# Designing a minibinder against the toxin RelE

Target, the bacterial addiction module toxin RelE: MRVFKTKPFTRFARKEGINDAKLVEAVLEMEKGLDVVDMGGGLFKKRVARPGGGKRGGYRTAIAYREGMRSVFLHGFPKNDKANLTDEELAQLKKFAKLYL

Starting binder, 94 residues: SLSESEKEYYEEIKDMFLSLFIEAIISFKLTKKQFKELLKIAKKVKNAKYDLKKLKELLEEFEKIVLKNAKAKKKDAKKILKKELKELYKKIKQ

A model of the two together, with the target as the first chain:
Amino acid sequence: MRVFKTKPFTRFARKEGINDAKLVEAVLEMEKGLDVVDMGGGLFKKRVARPGGGKRGGYRTAIAYREGMRSVFLHGFPKNDKANLTDEELAQLKKFAKLYL
Amino acid sequence: SLSESEKEYYEEIKDMFLSLFIEAIISFKLTKKQFKELLKIAKKVKNAKYDLKKLKELLEEFEKIVLKNAKAKKKDAKKILKKELKELYKKIKQ
């Protein structure tokens, strides 16, 4: 399993206390279709649970993934954040994810 | 063709560019023109291989578009981007 974190995501994960083992679990769950939304173009939104956060302590992440390639964690969002990516920002992320996979 | 260590070095540079592109999308308000220019830079980075002079020129173009000419959406956006740019400039000079 190969996982890469962008610097924006690395800062998010460090701030929120999300370790690499949780990211590997998140990719495995995503591959099974668990708690994931396919945004198209190889871009996915995946919820990552945090230890000790209970059932409500999850984070949404944007992952670029293709079968047989590495998983790239692009960005993380705090739970209940009303400032989700706009449709334009999401389309922009899709284009860069497709280019770099 | 590149040696294995040259391939790893170039992949690391591409990954550092990816982080910069994501930072730009998330932390700056990009016009359609600015985004198209960034996408052109990204394509050229993928084709530059071990051409360090070209990679440095592409980084300078990125800096002009985003750091100097794009509007920040977050208070720390420019400070963070300056730090990431400095790290990539140092990496290219190795």

The site on RelE combined a basic patch (K7 and R11, with P8 between them), a strand surface (F4, V72, L74, H75) and the C-terminal helix (E89 through Y100). Binder helix 1 ran across all three, with I22 on target L74 and I26 on target H75. Binder helix 2 lay against target F96 and L99, while binder E23 on helix 1 and E84 and E87 on helix 4 paired with the basic patch.

All structures and changes in binding described here were computed by a model, not observed in experiments. Each step applied its mutations to the running best, initially the starting binder, and was compared with it.

## The basic patch and the flanking helices

Step 1, E23L/L38P/L39R/E84Y, ranked far lower. Binder E23 and E84 had formed salt bridges with target R11, which neither leucine nor tyrosine could keep. In helix 2, R39 gained a hydrogen bond to target Q92 but brought positive charge close to target K95, and proline at 38 probably strained the helix. Any of these could have contributed.

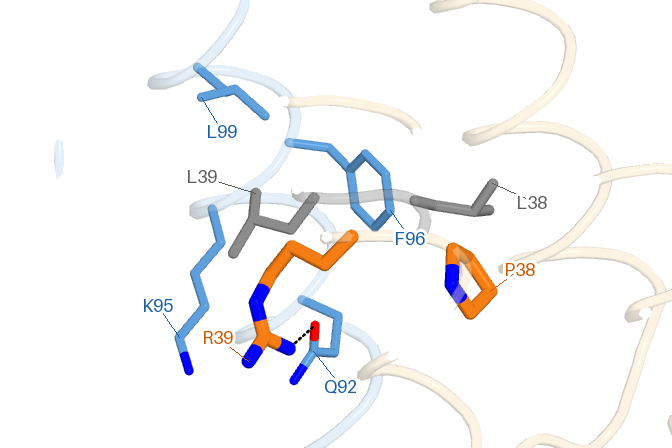
L39R and L38P near target Q92, K95, F96 and L99, with old side chains in gray, new ones in orange and target residues in blue. In every panel, a dashed line is a polar contact in that particular model; the text counts only contacts that most of the models share.

E23Y/I26H, in step 2, was predicted to weaken binding greatly. Y23 held no steady contact where glutamate had engaged target P8 and R11. H26 gave up the isoleucine's packing on target H75 and only grazed L85, so two neighboring positions on helix 1 lost their hold together.

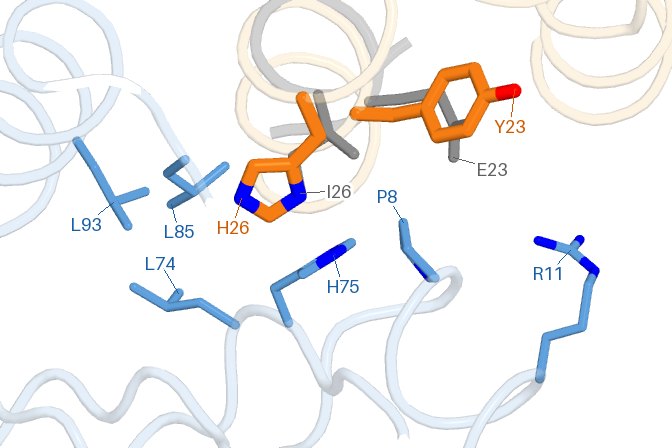
I26H and E23Y with target P8, R11, H75 and L85.

Step 3 tried F21L/L30A/V45M/K73F and ranked worse. The smaller L21 still reached target F96 but not Y100, and F73 lost the lysine's salt bridge to target E89. Binder positions 30 and 45 had made only marginal contact beforehand, which made the other two likelier causes.

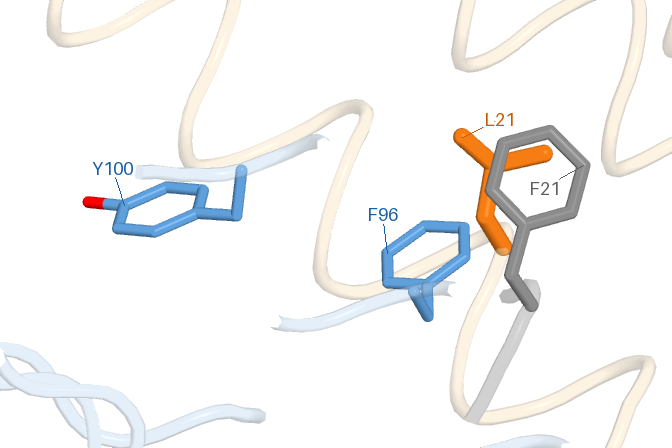
F21L beside target F96 and Y100.

## Helix 1 and its footprint

With S19D/L39Y in step 4, the ranking was essentially unchanged. D19 preserved the serine's hydrogen bond to the backbone of target K7 and added packing on T6. Y39 kept the leucine's contacts with target K95 and F96 and extended to L99. The running best remained the starting binder.

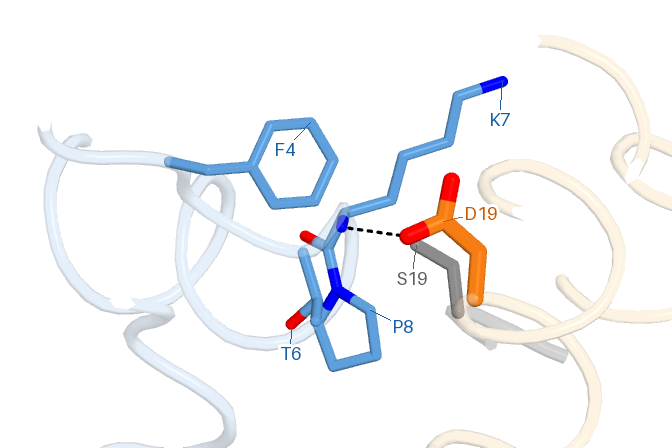
S19D among target F4, T6, K7 and P8.

Step 5, I22V/I25V, was predicted to strengthen binding and became the running best. Each valine was one carbon smaller, yet V22 kept target P8 and L74 and added L93, while V25 retained E89, Q92, L93 and F96. Binder K14 also came to rest on target Y100, and binder L18 traded target T6 for F96. The trimming may have let helix 1 settle more snugly.

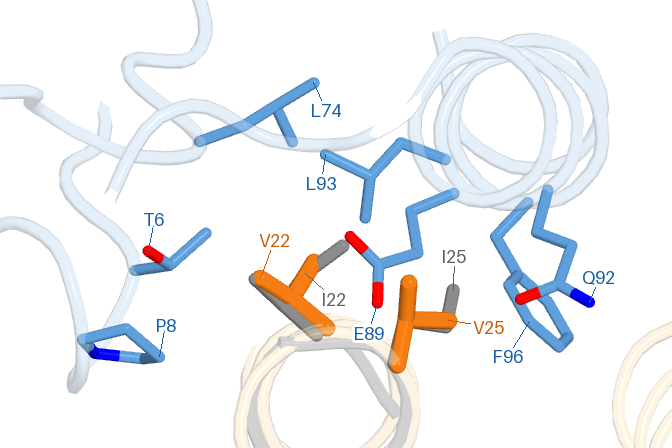
I25V and I22V against target P8, L74, E89, Q92, L93 and F96.

## The faces around target K7, F96 and Y100

In step 6, E23K/L38M/A42G/K73F was far inferior by the score. K23 replaced an acidic partner of target R11 with a like charge, and F73 again broke the pairing with target E89. M38 stayed on target F96, but G42, lacking a side chain, lost the alanine's packing on F96 and Y100. Glycine also tends to destabilize helices.

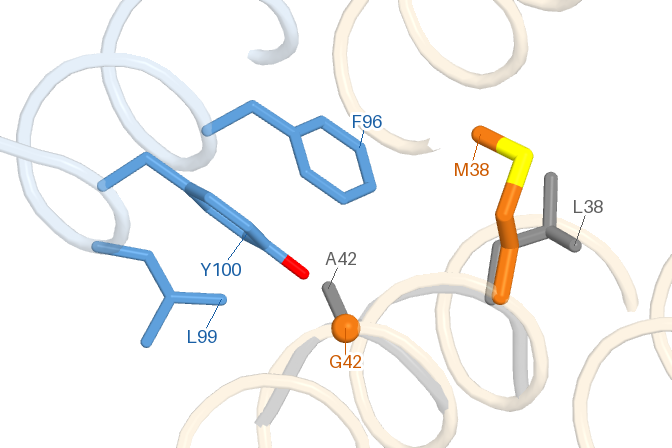
A42G and L38M next to target F96, L99 and Y100.

K14I/S19Q/F35M/K43V, step 7, was expected to reduce affinity sharply. I14 and V43 kept their target partners, Y100 and L99, and Q19 retained the hydrogen bond to the target K7 backbone. M35, however, shifted from target K95 and F96 toward E88, and binder L18 and L38 also came off F96. Poorer coverage of that ring was one possible explanation.

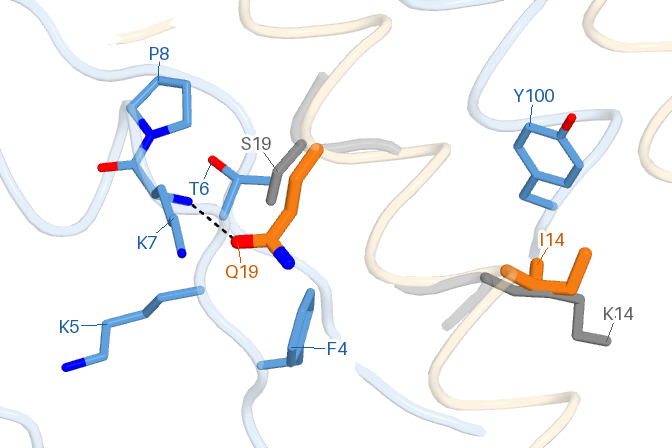
S19Q and K14I with target F4, T6, K7 and Y100.

Step 8 introduced E11Q/A42M and ranked about level, so it was not carried forward. Binder Q11 only brushed target R70. M42 packed on target F96 and Y100 as alanine had, without the backbone hydrogen bond to Y100, suggesting that there was room for a longer side chain.

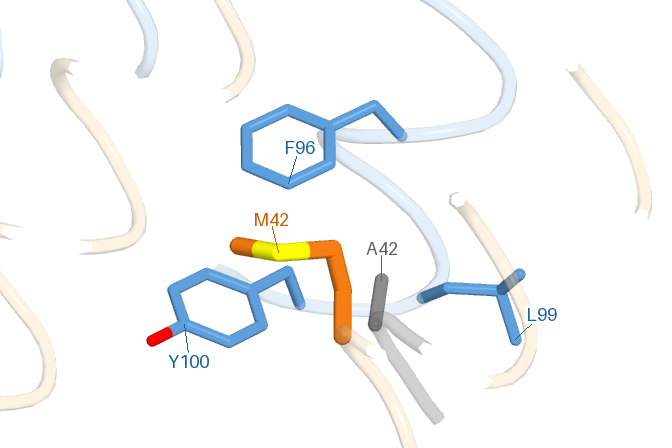
A42M alongside target F96, L99 and Y100.

D15W/S19T/I26Q/L39T ranked much worse in step 9. W15 exchanged the aspartate's salt bridge to target R70 and packing on F4 for contact with V72. T19 lost the hydrogen bond to the target K7 backbone. Q26 and T39 gained hydrogen bonds to target H75 and Q92, respectively, but Q26 left P8 and L85, and T39 left K95 and F96. The new polar contacts apparently could not offset these losses.

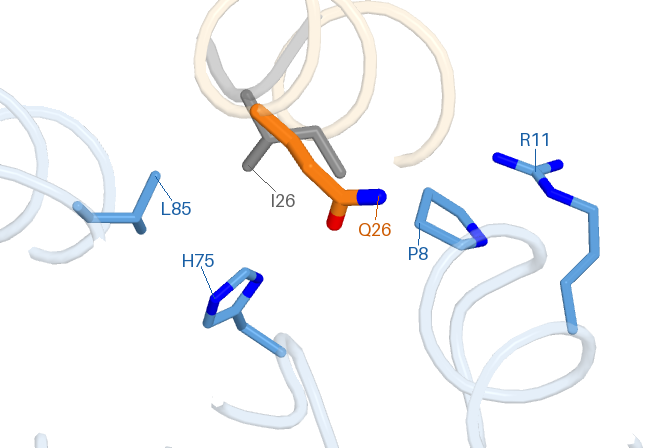
I26Q near target P8, R11, H75 and L85.

## Helix 4 and the charges facing target R11

For step 10, A42Y/E84R, predicted binding barely moved. Y42 spread across target F96, L99 and Y100. R84 put positive charge beside target R11 in place of a salt bridge, and binder E87 lost its pairing with target K7. Either the packing offset the electrostatic cost or neither mattered much.

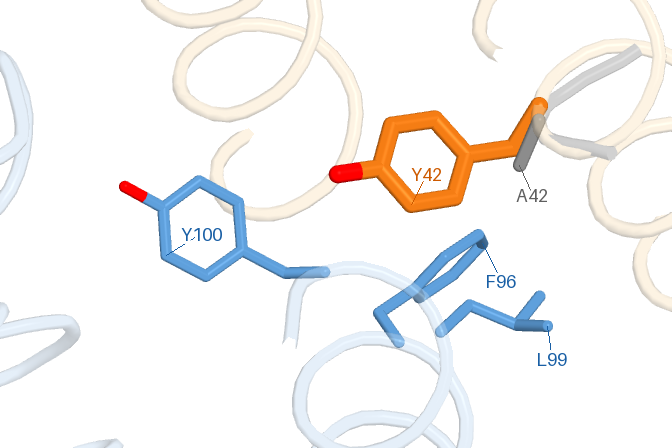
A42Y with target F96, L99 and Y100.

Step 11, E23S/E84S, was predicted to weaken binding. The short, neutral serines gave up the salt bridges to target R11 and made only faint contact with P8 and K7. With no other mutations present, this suggested that the acidic pair was useful, though it did not separate their contributions.

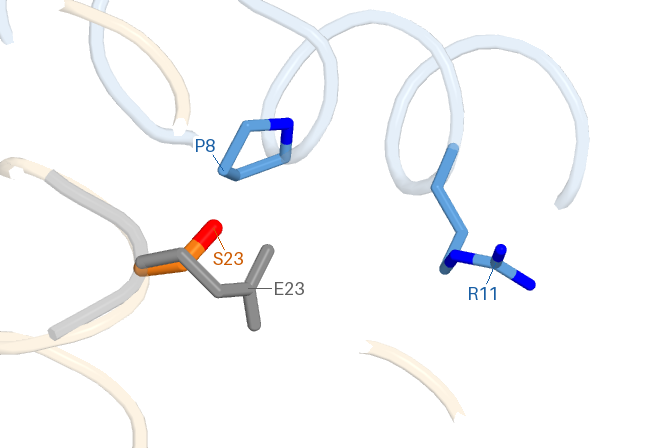
E23S facing target P8 and R11.

F21L/E84D left the ranking about where it was in step 12. D84, though shorter than glutamate, still packed on target K7 and paired with R11. L21 this time reached both target F96 and Y100, so position 21 did not appear to require an aromatic ring. Neither mutation was kept.

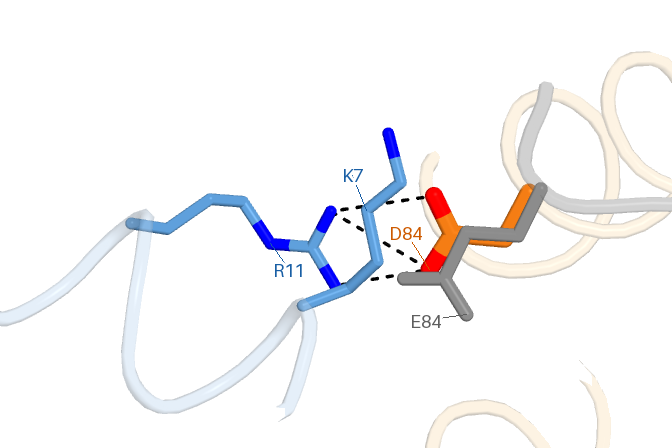
E84D beside target K7 and R11.

## Target H75, L85 and the C-terminal helix

Step 13 combined I26M/E84R and ranked far lower. M26 kept target H75 and L85 and reached E89, but it left P8, as did binder V22. R84 again faced the like charge of target R11. Since E84R had been tolerated alongside A42Y, the flexible methionine may have been a poor fit, or the charge reversal may have gone uncompensated.

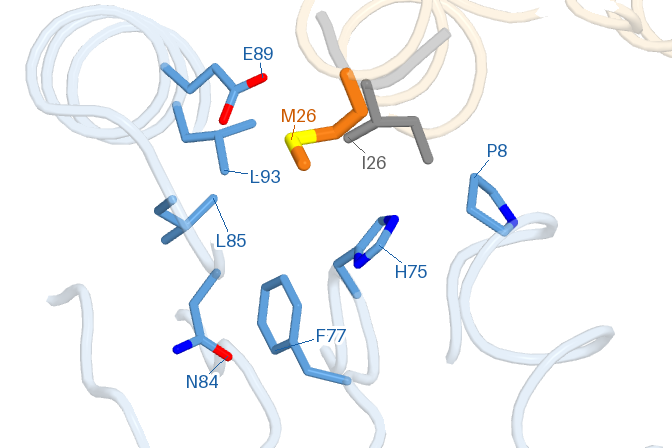
I26M among target P8, H75, L85 and E89.

A large drop in affinity was predicted for F21M/I80W in step 14. M21 held target F96 but not Y100, and W80 scarcely met target R11, on which isoleucine had packed. Binder K14, L18 and V22 also lost contacts, hinting that helix 1 had been disturbed, perhaps by the bulky tryptophan on helix 4.

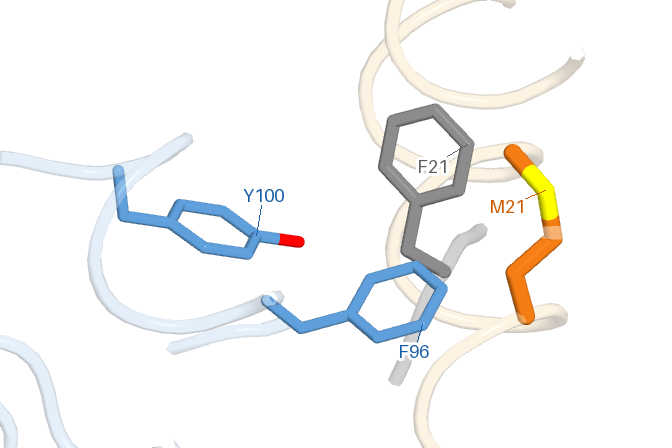
F21M next to target F96 and Y100.

Step 15, I26M/L38F/K46I/E84K, was greatly inferior by the score. The binder shifted on the target, and its S19 lost hold of target T6 and K7. M26 retained only target L85, and K84 made no steady contact with the basic patch. F38 on target F96 and I46 on L99 and Y100 evidently did not compensate.

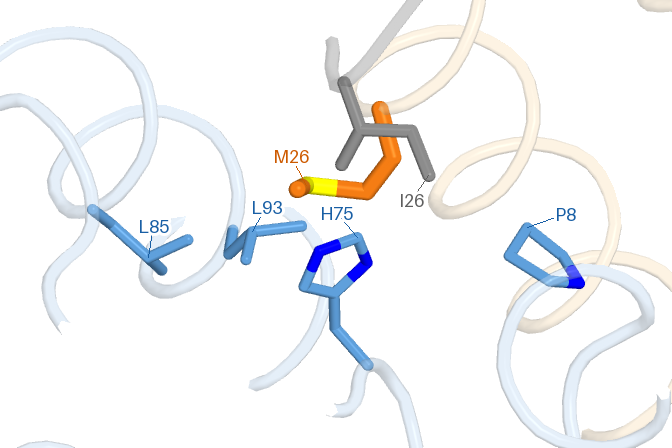
I26M with target P8, H75, L85 and L93.

V22I/A42F, step 16, ranked neither higher nor lower to any clear degree, and the step 5 design stayed in place. I22 touched the same target residues as valine. F42 covered target F96, L99 and Y100, while binder L18 and L38 slipped off F96, so the larger ring seemed mostly to redistribute the packing.

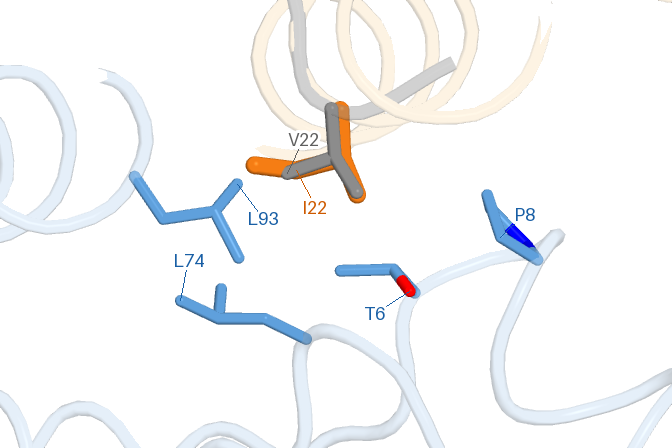
V22I against target T6, P8, L74 and L93.

In step 17, F35M/I80Q was expected to leave affinity roughly unchanged and was set aside. M35 kept target Q92 and F96 while releasing K95. Q80 still packed on target R11 and added a hydrogen bond to it. Phenylalanine therefore looked dispensable at binder position 35.

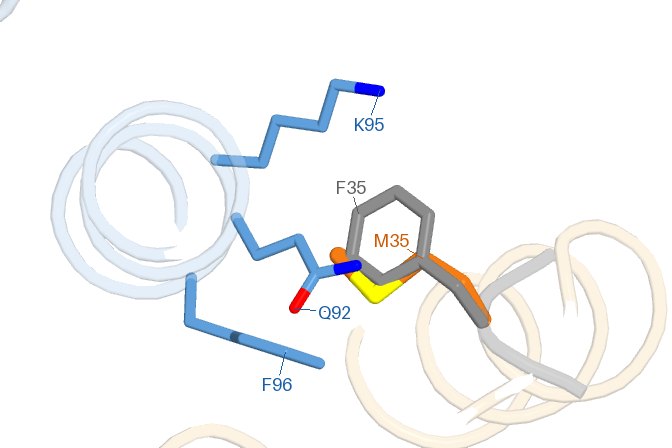
F35M near target Q92, K95 and F96.

Step 18, F21M/S27Y/A42M/E84D, ranked higher and became the running best. M42 covered target F96, L99 and Y100, while M21 kept only F96. Y27 packed on target P8, where serine had made no steady contact, and binder D15 gained a hydrogen bond to target Y100. D84 maintained the salt bridge to target R11, although binder E23 lost its own. S27Y was the only mutation not tried before, but the gain could equally have come from the combination.

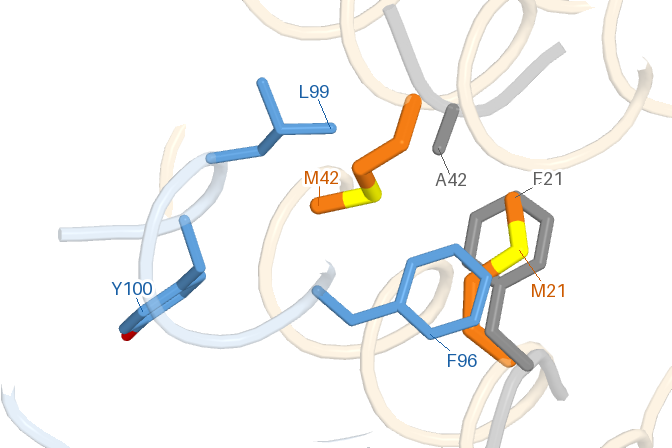
A42M and F21M around target F96, L99 and Y100.

I26W/F35E, step 19, was expected to enhance affinity and was adopted. Isoleucine had packed on target P8 and H75, whereas W26 hydrogen-bonded to H75 and lay against H75, F77, L85 and E89. Its broad, rigid indole plausibly filled this surface as histidine, glutamine and methionine had not. E35 replaced the phenylalanine's packing with a hydrogen bond to target Q92 and a salt bridge to K95. Binder E8 also paired with target R70, while binder Y27 left target P8. The two mutations were not tested separately.

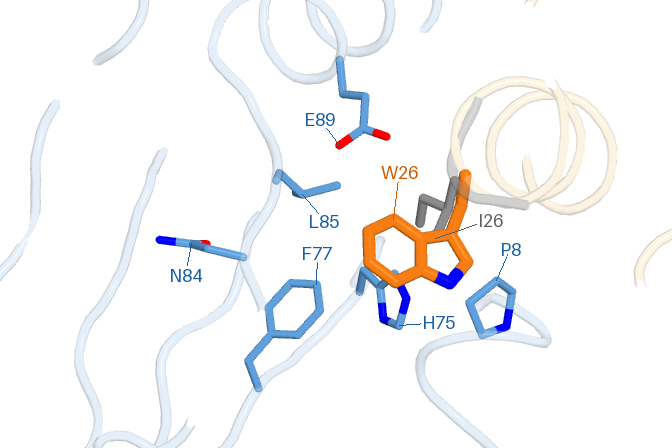
I26W with target P8, H75, F77, L85 and E89.

## The complete interface

The best design overall came from step 19 and carried F21M/I22V/I25V/I26W/S27Y/F35E/A42M/E84D. It ranked far higher than the start, and its interface was predicted with confidence.

Final binder: SLSESEKEYYEEIKDMFLSLMVEAVWYFKLTKKQEKELLKIMKKVKNAKYDLKKLKELLEEFEKIVLKNAKAKKKDAKKILKKDLKELYKKIKQ

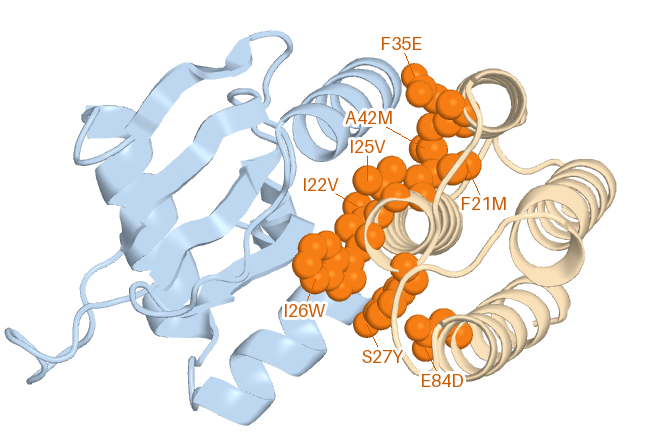
The final complex, with the target in pale blue, the binder in pale orange and side chains that differ from the start as orange spheres.

## What RelE wanted from a binder

The predictions favored a hydrophobic center over target L74, L93, F96, L99 and Y100, supplied by binder L18, M21, V22, V25, L38, L39 and M42. Compact valines suited positions 22 and 25, although isoleucine was tolerated at 22. Position 42 accepted methionine or an aromatic ring, but bulk there did not by itself ensure a higher rank. At 26, the favored residue was tryptophan, combining broad packing with a hydrogen bond to target H75.

Around that center, the predictions favored complementary charges: binder D84 and E87 opposite target R11 and K7, binder E8 and D15 opposite target R70, binder E35 opposite target K95, and binder K73 opposite target E89. Serine or aspartate at binder position 19 kept the hydrogen bond to the target K7 backbone without lowering the rank.

Every design that replaced binder E23 or K73 ranked lower, as did those with histidine, glutamine or methionine at 26, proline or glycine in helix 2, or tryptophan at 80. Positive charge at 84 never came with a gain. All of these mutations arrived alongside others, so they marked risks to avoid more than established individual causes.